# Redesigning a minibinder against a TetR/AcrR family regulator, one mutant at a time

The residue to watch on this target is an arginine: the one that follows Asn-His-Phe in the first third of the chain. In the starting model it sits amid several binder side chains at once, two of them acidic. The target is a TetR/AcrR family transcriptional regulator from Actinomycetota, a family that typically grips DNA through an N-terminal helix-turn-helix. The binder is a 63-residue helical minibinder.

Target: MSAGEHTRAGNAMGRARAGLFAGALSCIARQGVKATSMIEIADEGKIARATLYNHFRSKQELMRALMAEEIARGIAAAESAEDLQGALTSLLNFLATHDALRFIATSEPTVFGRMLAATSDPLWLTTREECHRLFEKFGVSNAMQRDILLRVVISSVIMPVGDADALVASALAKSSRGGATLF

Starting design: SDRLEAALRELRDILREILRRLSPFFIDIFSYDDITDYFRDMYGLDEDELREIRREAERILRR

The two are predicted to dock like this:
Amino acid sequence: MSAGEHTRAGNAMGRARAGLFAGALSCIARQGVKATSMIEIADEGKIARATLYNHFRSKQELMRALMAEEIARGIAAAESAEDLQGALTSLLNFLATHDALRFIATSEPTVFGRMLAATSDPLWLTTREECHRLFEKFGVSNAMQRDILLRVVISSVIMPVGDADALVASALAKSSRGGATLF
Amino acid sequence: SDRLEAALRELRDILREILRRLSPFFIDIFSYDDITDYFRDMYGLDEDELREIRREAERILRR
Repeated sequence: MSAGEHTRAGNAMGRARAGLFAGALSCIARQGVKATSMIEIADEGKIARATLYNHFRSKQELMRALMAEEIARGIAAAESAEDLQGALTSLLNFLATHDALRFIATSEPTVFGRMLAATSDPLWLTTREECHRLFEKFGVSNAMQRDILLRVVISSVIMPVGDADALVASALAKSSRGGATLF
Repeated sequence: SDRLEAALRELRDILREILRRLSPFFIDIFSYDDITDYFRDMYGLDEDELREIRREAERILRR
């Protein structure tokens, strides 16, 4: 097979996968993840059923891949920021405009709670590691502060951050600002 | 039938992967209709065979 034919086939596979993810996000934003079927996702994404099943055998496989993709997108956008303020704003805006996640959080709260509670899942562990790396890159050297920041970002889906400037200042604070430790 | 036996083997593999992760989220979003649609399309199963698929899935998931 020529290089051109292989490249065209690879691009078609990539477009099919992107179509399935877009279809899933659209369906979930409209009716939630529990009510969304695999066939509806393929229809919404304009992807043939056979192509869908070549990519994913189950809703779980599709959802795992979709969650990984969306997490990577959010982190990549934040990683391109110039400083912590920009990175945090990018993450907060990504979550605030994520219609599918917001639908789950507001209309499928049991599902949302179980997503957050899956702390031993490899997707969560990888997300935590990547976010800690991102925050450390932008000057949050204290691991506890990075974990606090991650929790604030995640919860912002339901509980908006009221003062992002104060959050950034707190995350960057050094122990010398706090003075002597008391018993 | 041979196709039903092959489908049941794949069903058990799919469900084993779901259960191995031990994540309540992935179990909570499970749909029997998604599973039967997959086996209808990929194995050409008839309605009696799809009932067997569903019955086996219910047994494995205790639902």

That arginine is R57 of the target. The binder's first helix reached it with E10 and D13, both in salt bridges, and with I14. Y38, on the third helix, lay against R57 and the neighbouring target Y53. Further along, F25 and D28 on the second helix met a patch around target M67, V111, R114 and M115, while D34 and D41 on the third helix faced target K59 and R49. So the site mixes basic side chains with greasy pockets.

Nothing here was measured: the structures are computed, and the effect of each substitution was judged from how a structure prediction model scored the interface. Each mutant below is compared with the template, meaning the best design up to that point.

## F25W

The F25W mutant is expected to be a stronger binder than the starting design. Position 25 is on the second helix, where the phenylalanine lay against target M67, V111, R114 and M115. Tryptophan kept all four neighbours and added M63. S23 of the binder also gained a hydrogen bond to target D121, while P24 lost its contact with R114. The likely reason is size: a larger aromatic side chain can cover more of this mostly hydrophobic patch. W25 went into the template.

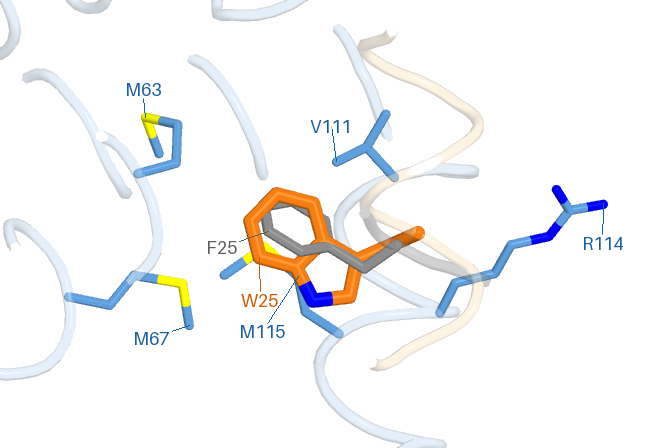
Close-up of F25W with target residues M63, M67, V111, R114 and M115; the old side chain is gray, the new one orange and the target's residues blue. Only one of the repeated predictions is pictured each time, with dashes for its possible hydrogen bonds; the text counts only contacts that most of the models share.

## Y38L

For Y38L, predicted binding is far weaker. Y38 is on the third helix, resting on target Y53 and R57, and the leucine that replaced it still touched both. The list of neighbours therefore doesn't account for the drop. What did change is the chemistry: leucine has neither an aromatic ring nor a hydroxyl, and the ring may be what matters beside a tyrosine and an arginine. The template kept Y38.

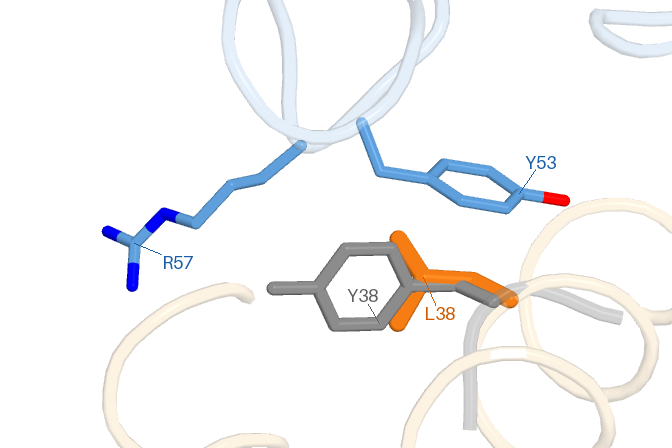
Close-up of Y38L with target residues Y53 and R57.

## F30D

The F30D mutant is expected to be a far weaker binder. F30 sits in the loop after the second helix and only grazed target Q60, so little direct contact was at stake. With aspartate there, the model could no longer place the residue against the target with any confidence. A plausible inference is that F30 mainly supports the binder's own fold, a job for which a small charged side chain is poorly suited. The template stayed unchanged.

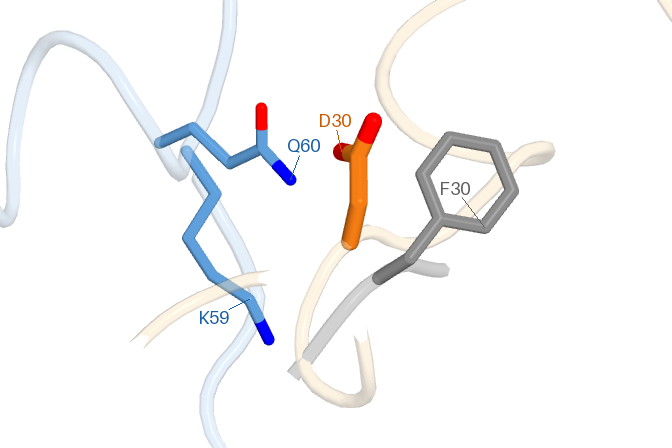
Close-up of F30D with target residues K59 and Q60.

## E17F and F26V

Together, E17F and F26V gave a mutant whose predicted binding is weaker than the template's. E17, on the first helix, had a salt bridge with target R57 but also sat near the like-charged target E61; F17 simply lay against E61. F26, on the second helix, touched target Q60 and R64, and its backbone hydrogen-bonded to Q60. V26 kept the backbone bond and the Q60 contact but lost R64. Either the missing charge or the smaller side chain could be responsible, and the pair can't separate them. Neither substitution was carried forward.

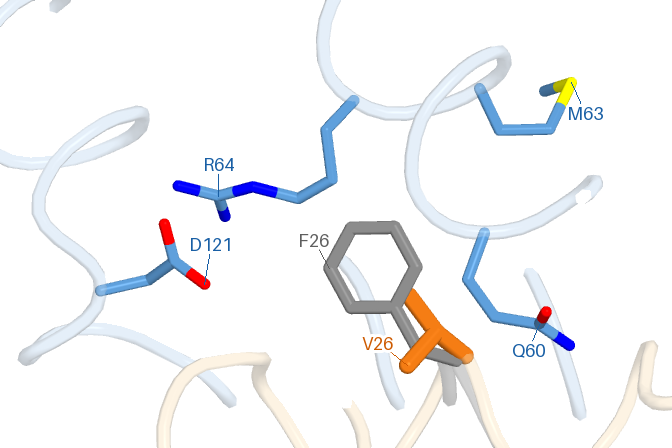
Close-up of F26V with target residues Q60, M63, R64 and D121.

## D34L

Predicted binding is far weaker with D34L. D34, on the third helix, lay beside target S37 and M38, and its side chain hydrogen-bonded to the backbone of M38. The leucine had no confidently predicted placement at the interface. Leucine's side chain can't form hydrogen bonds, so losing that link is the most likely cause. D34 remained in the template.

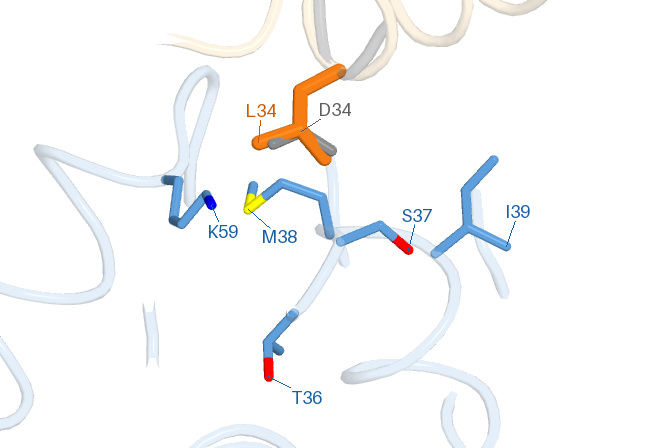
Close-up of D34L, with the variant laid onto the earlier design's pose, and target residues T36, S37, M38, I39 and K59.

## I14V and D37E

The mutant carrying I14V and D37E is expected to be a far weaker binder. I14 is on the first helix, against target R57, and V14 still met R57. D37 is on the third helix, against target I39; E37 kept that neighbour and even picked up a salt bridge with target R49. On paper the contacts were no poorer, so they don't explain the result, and the two substitutions can't be told apart. The template kept both original residues.

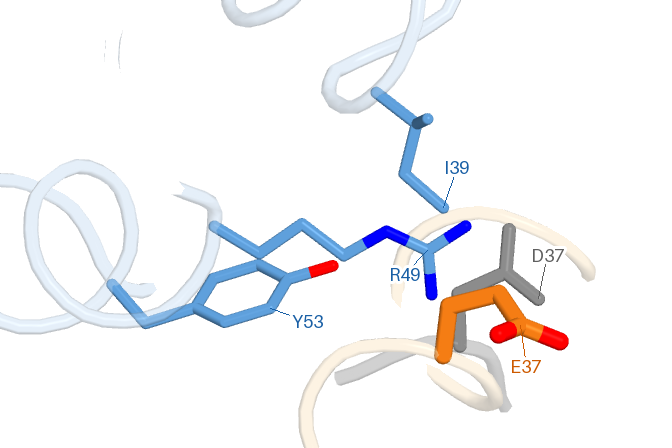
Close-up of D37E with target residues I39, R49 and Y53.

## I14R

Putting arginine at position 14 gave a mutant with far weaker predicted binding. The isoleucine had rested on target R57. R14 stayed close and hydrogen-bonded to the backbone of R57, but it also brought a second positive charge up to that arginine, and binder D13 lost its salt bridge with R57. P24 regained contact with target R114, which evidently didn't compensate. Repulsion between like charges is the simplest inference. I14 stayed.

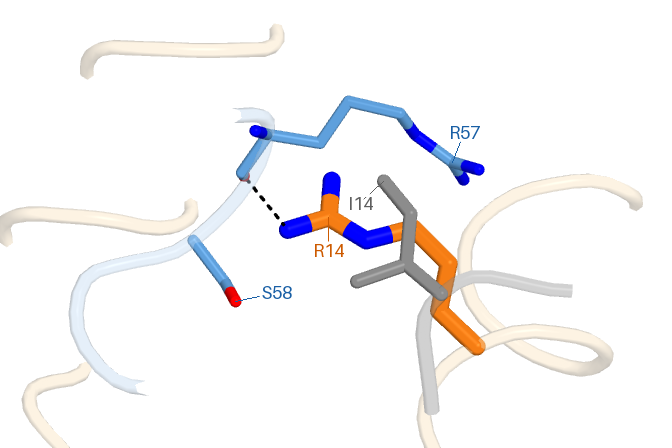
Close-up of I14R with target residues R57 and S58.

## E17D

The E17D mutant is expected to bind about as well as the template. Shortening the side chain cost the salt bridge between position 17 and target R57, and left an acid still near the like-charged target E61. Since the prediction hardly moved, that salt bridge probably contributed little, perhaps because E10 and D13 already supply negative charge to R57. With no gain to show, the substitution wasn't adopted.

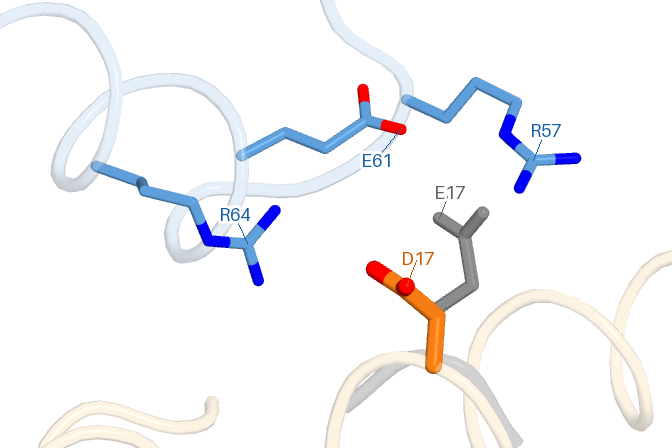
Close-up of E17D with target residues R57, E61 and R64.

## D28W

For D28W, predicted binding is far weaker. D28, on the second helix, sat against target R114 and formed a salt bridge with it. W28 touched T110 as well as R114, and the neighbouring F26 gained contact with target M63 and M67. More surface was touched, yet the outcome was much poorer. The likely reason is the lost negative charge opposite an arginine, though tryptophan's bulk may also have played a part. D28 stayed in the template.

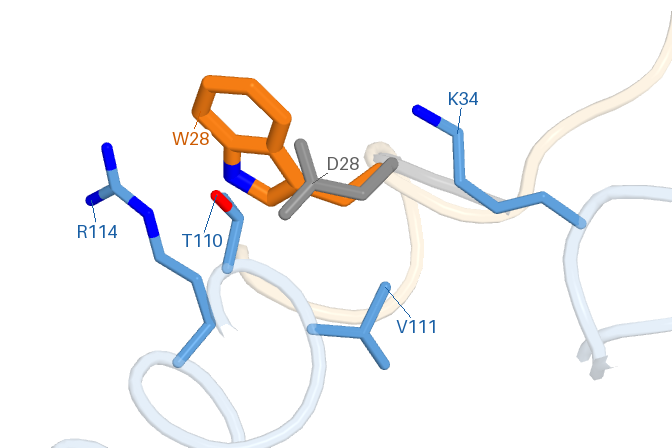
Close-up of D28W with target residues K34, T110, V111 and R114.

## R9D and R21S

The mutant combining R9D and R21S is expected to be a stronger binder than the template. R9, on the first helix, had no steady contact with the target, and neither did D9. R21, in the loop between the first two helices, had none in the template either, but S21 hydrogen-bonded to target R64. Next to it, L22 gained contact with target S120 and D121, while D41 lost a hydrogen bond to target Y53. Removing positive charge from a binder that faces several basic residues may have helped, but the two substitutions came together and the credit can't be divided. Both D9 and S21 joined W25 in the template.

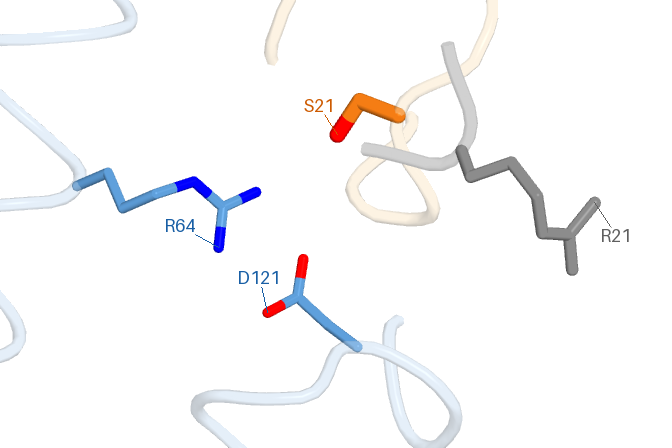
Close-up of R21S with target residues R64 and D121.

## L22G and D28E

With L22G and D28E together, predicted binding is about the same as the template's. L22, in the loop, had touched target S120 and D121; glycine has no side chain to do so, and those contacts vanished along with the S21 hydrogen bond to R64. E28 held the salt bridge with target R114, added one with K34, and also reached T110 and V111. Losses in the loop and gains on the helix may have offset each other, but the pair alone can't show that. The template was left as it was.

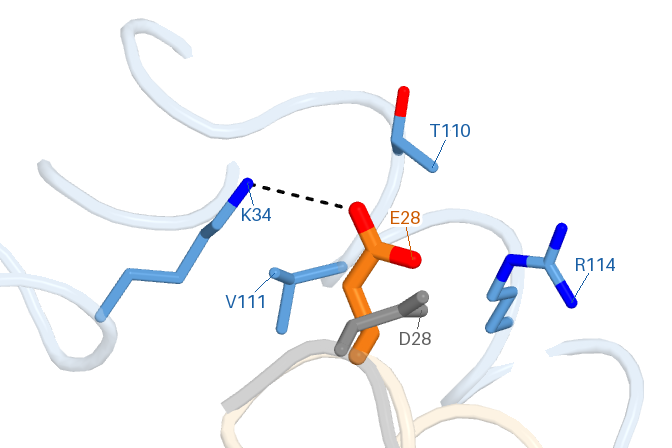
Close-up of D28E, from the mutant that also carries L22G, with target residues K34, T110, V111 and R114.

## E17K and D28E

The E17K and D28E mutant is expected to bind about as well as the template. By this stage E17 only grazed target R57, and K17 placed a positive charge near that arginine. E28 kept the salt bridge with target R114 and also touched T110, this time without K34. L22 lost its contact with D121. One might have expected lysine to hurt, but any such penalty was either small or hidden by its partner. Neither substitution was kept.

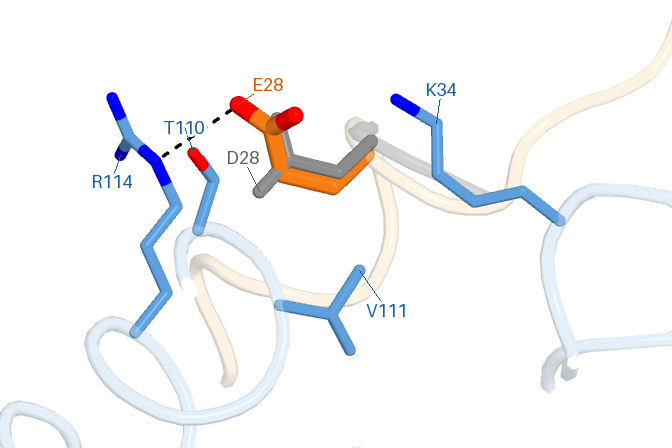
Close-up of D28E, from the mutant that also carries E17K, with target residues K34, T110, V111 and R114.

## F30H

Predicted binding is far weaker for F30H. Histidine only brushed target Q60, just as the phenylalanine had. The losses appeared elsewhere: S21 no longer hydrogen-bonded to target R64, and both W25 and I29 came away from target V111. That fits a supporting role for F30 within the binder, one that a more polar ring seems to fill poorly. F30 stayed.

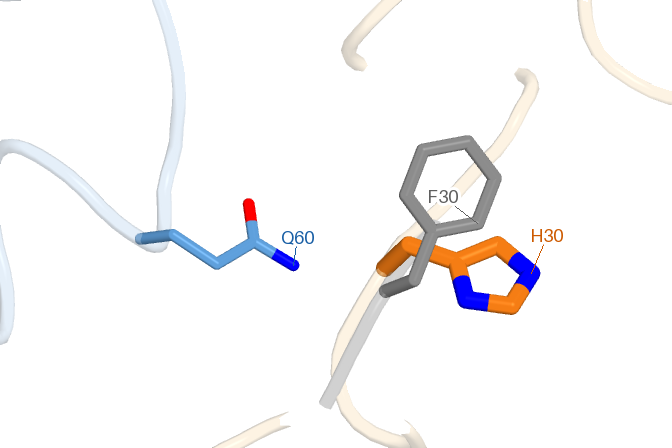
Close-up of F30H with target residue Q60.

## D28E

On its own, D28E gave a mutant with about the same predicted binding as the template. E28 kept the salt bridge with target R114, formed another with K34, and touched T110 and V111 as well. The longer acid gathered more contacts without any visible benefit, which suggests that the charge facing R114 was already well provided by aspartate. The template kept D28.

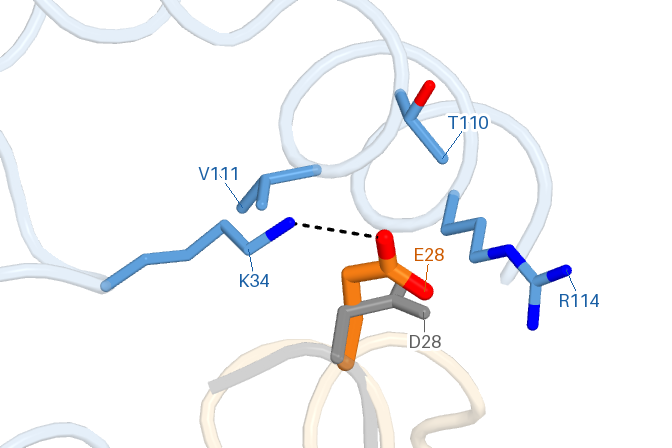
Close-up of D28E as a single substitution with target residues K34, T110, V111 and R114.

## F26L and E58R

The mutant with F26L and E58R is expected to be about as strong a binder as the template. L26 kept the backbone hydrogen bond to target Q60 and its contact with that residue, but no longer touched R64. Position 58, on the fourth helix, had no steady contact with the target before or after. L22 and S21 also shifted, with the S21 hydrogen bond to R64 lost. Leucine is still a sizeable hydrophobic side chain, which may be enough here. The template didn't change.

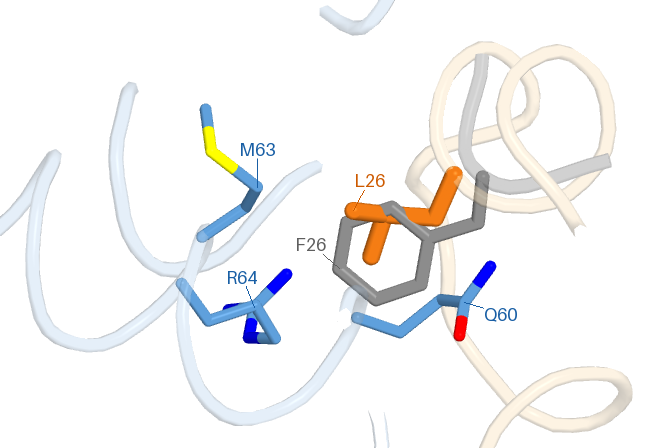
Close-up of F26L with target residues Q60, M63 and R64.

## W25Y and S31D

Together, W25Y and S31D gave a mutant with weaker predicted binding. W25 had covered target M63, M67, V111, R114 and M115; Y25 met only R114 and A118, and S23 lost its hydrogen bond to target D121. S31, in the loop after the second helix, grazed target K59, and so did D31. Tyrosine is smaller and more polar than tryptophan, which probably suits the methionines less well, although S31D can't be ruled out as a contributor. W25 was retained.

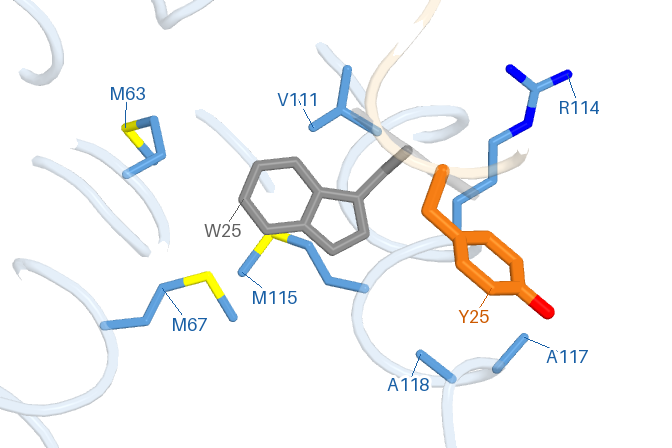
Close-up of W25Y with target residues M63, M67, V111, R114, M115, A117 and A118.

## The best design

The best design overall was the R9D and R21S mutant built on F25W. It differs from the start at those three positions and is predicted to be the stronger binder.

Final design: SDRLEAALDELRDILREILRSLSPWFIDIFSYDDITDYFRDMYGLDEDELREIRREAERILRR

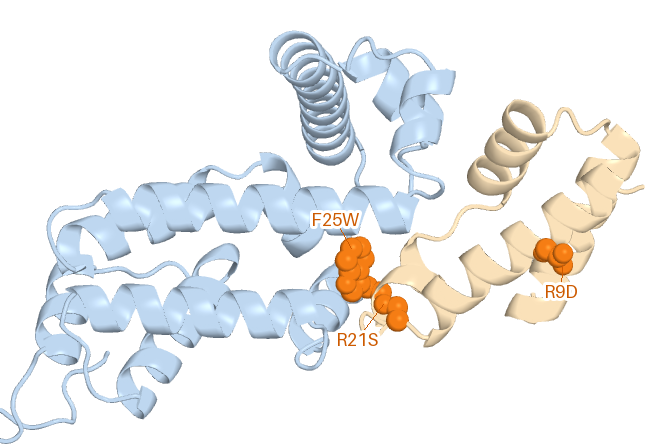
The whole final complex, with the target in pale blue, the binder in pale orange and the side chains that differ from the start as orange spheres.

## What this target wants from a binder

The predictions favor a large, hydrophobic aromatic at position 25, over target M63, M67, V111 and M115. Tryptophan was preferred to phenylalanine in a clean comparison; tyrosine looked worse, though it was tested alongside S31D.

They also favor acids opposite the target's basic residues, but not equally everywhere. Position 28 wants a negative charge facing R114, and aspartate and glutamate serve alike, whereas tryptophan is disfavored. Position 34 wants aspartate's hydrogen bond to the backbone of M38, not a leucine. Position 17 is forgiving: its salt bridge with R57 could go at no visible cost.

Around R57 and Y53, the predictions favor keeping tyrosine at 38 and isoleucine at 14. Arginine at 14 is best avoided; valine there remains uncertain, because it was tried only with D37E. F30 deserves protection despite barely meeting the target, since both aspartate and histidine were strongly disfavored. At 26, leucine seemed tolerable and valine doubtful, each judged only in a pair.

In the loop, serine at 21 together with aspartate at 9 is favored over two arginines, with the share of each unknown. The broader lesson is that counting contacts is not enough: several mutants kept or gained neighbours and were still predicted to bind far more weakly. Matching charge and side-chain character to each patch was the better guide.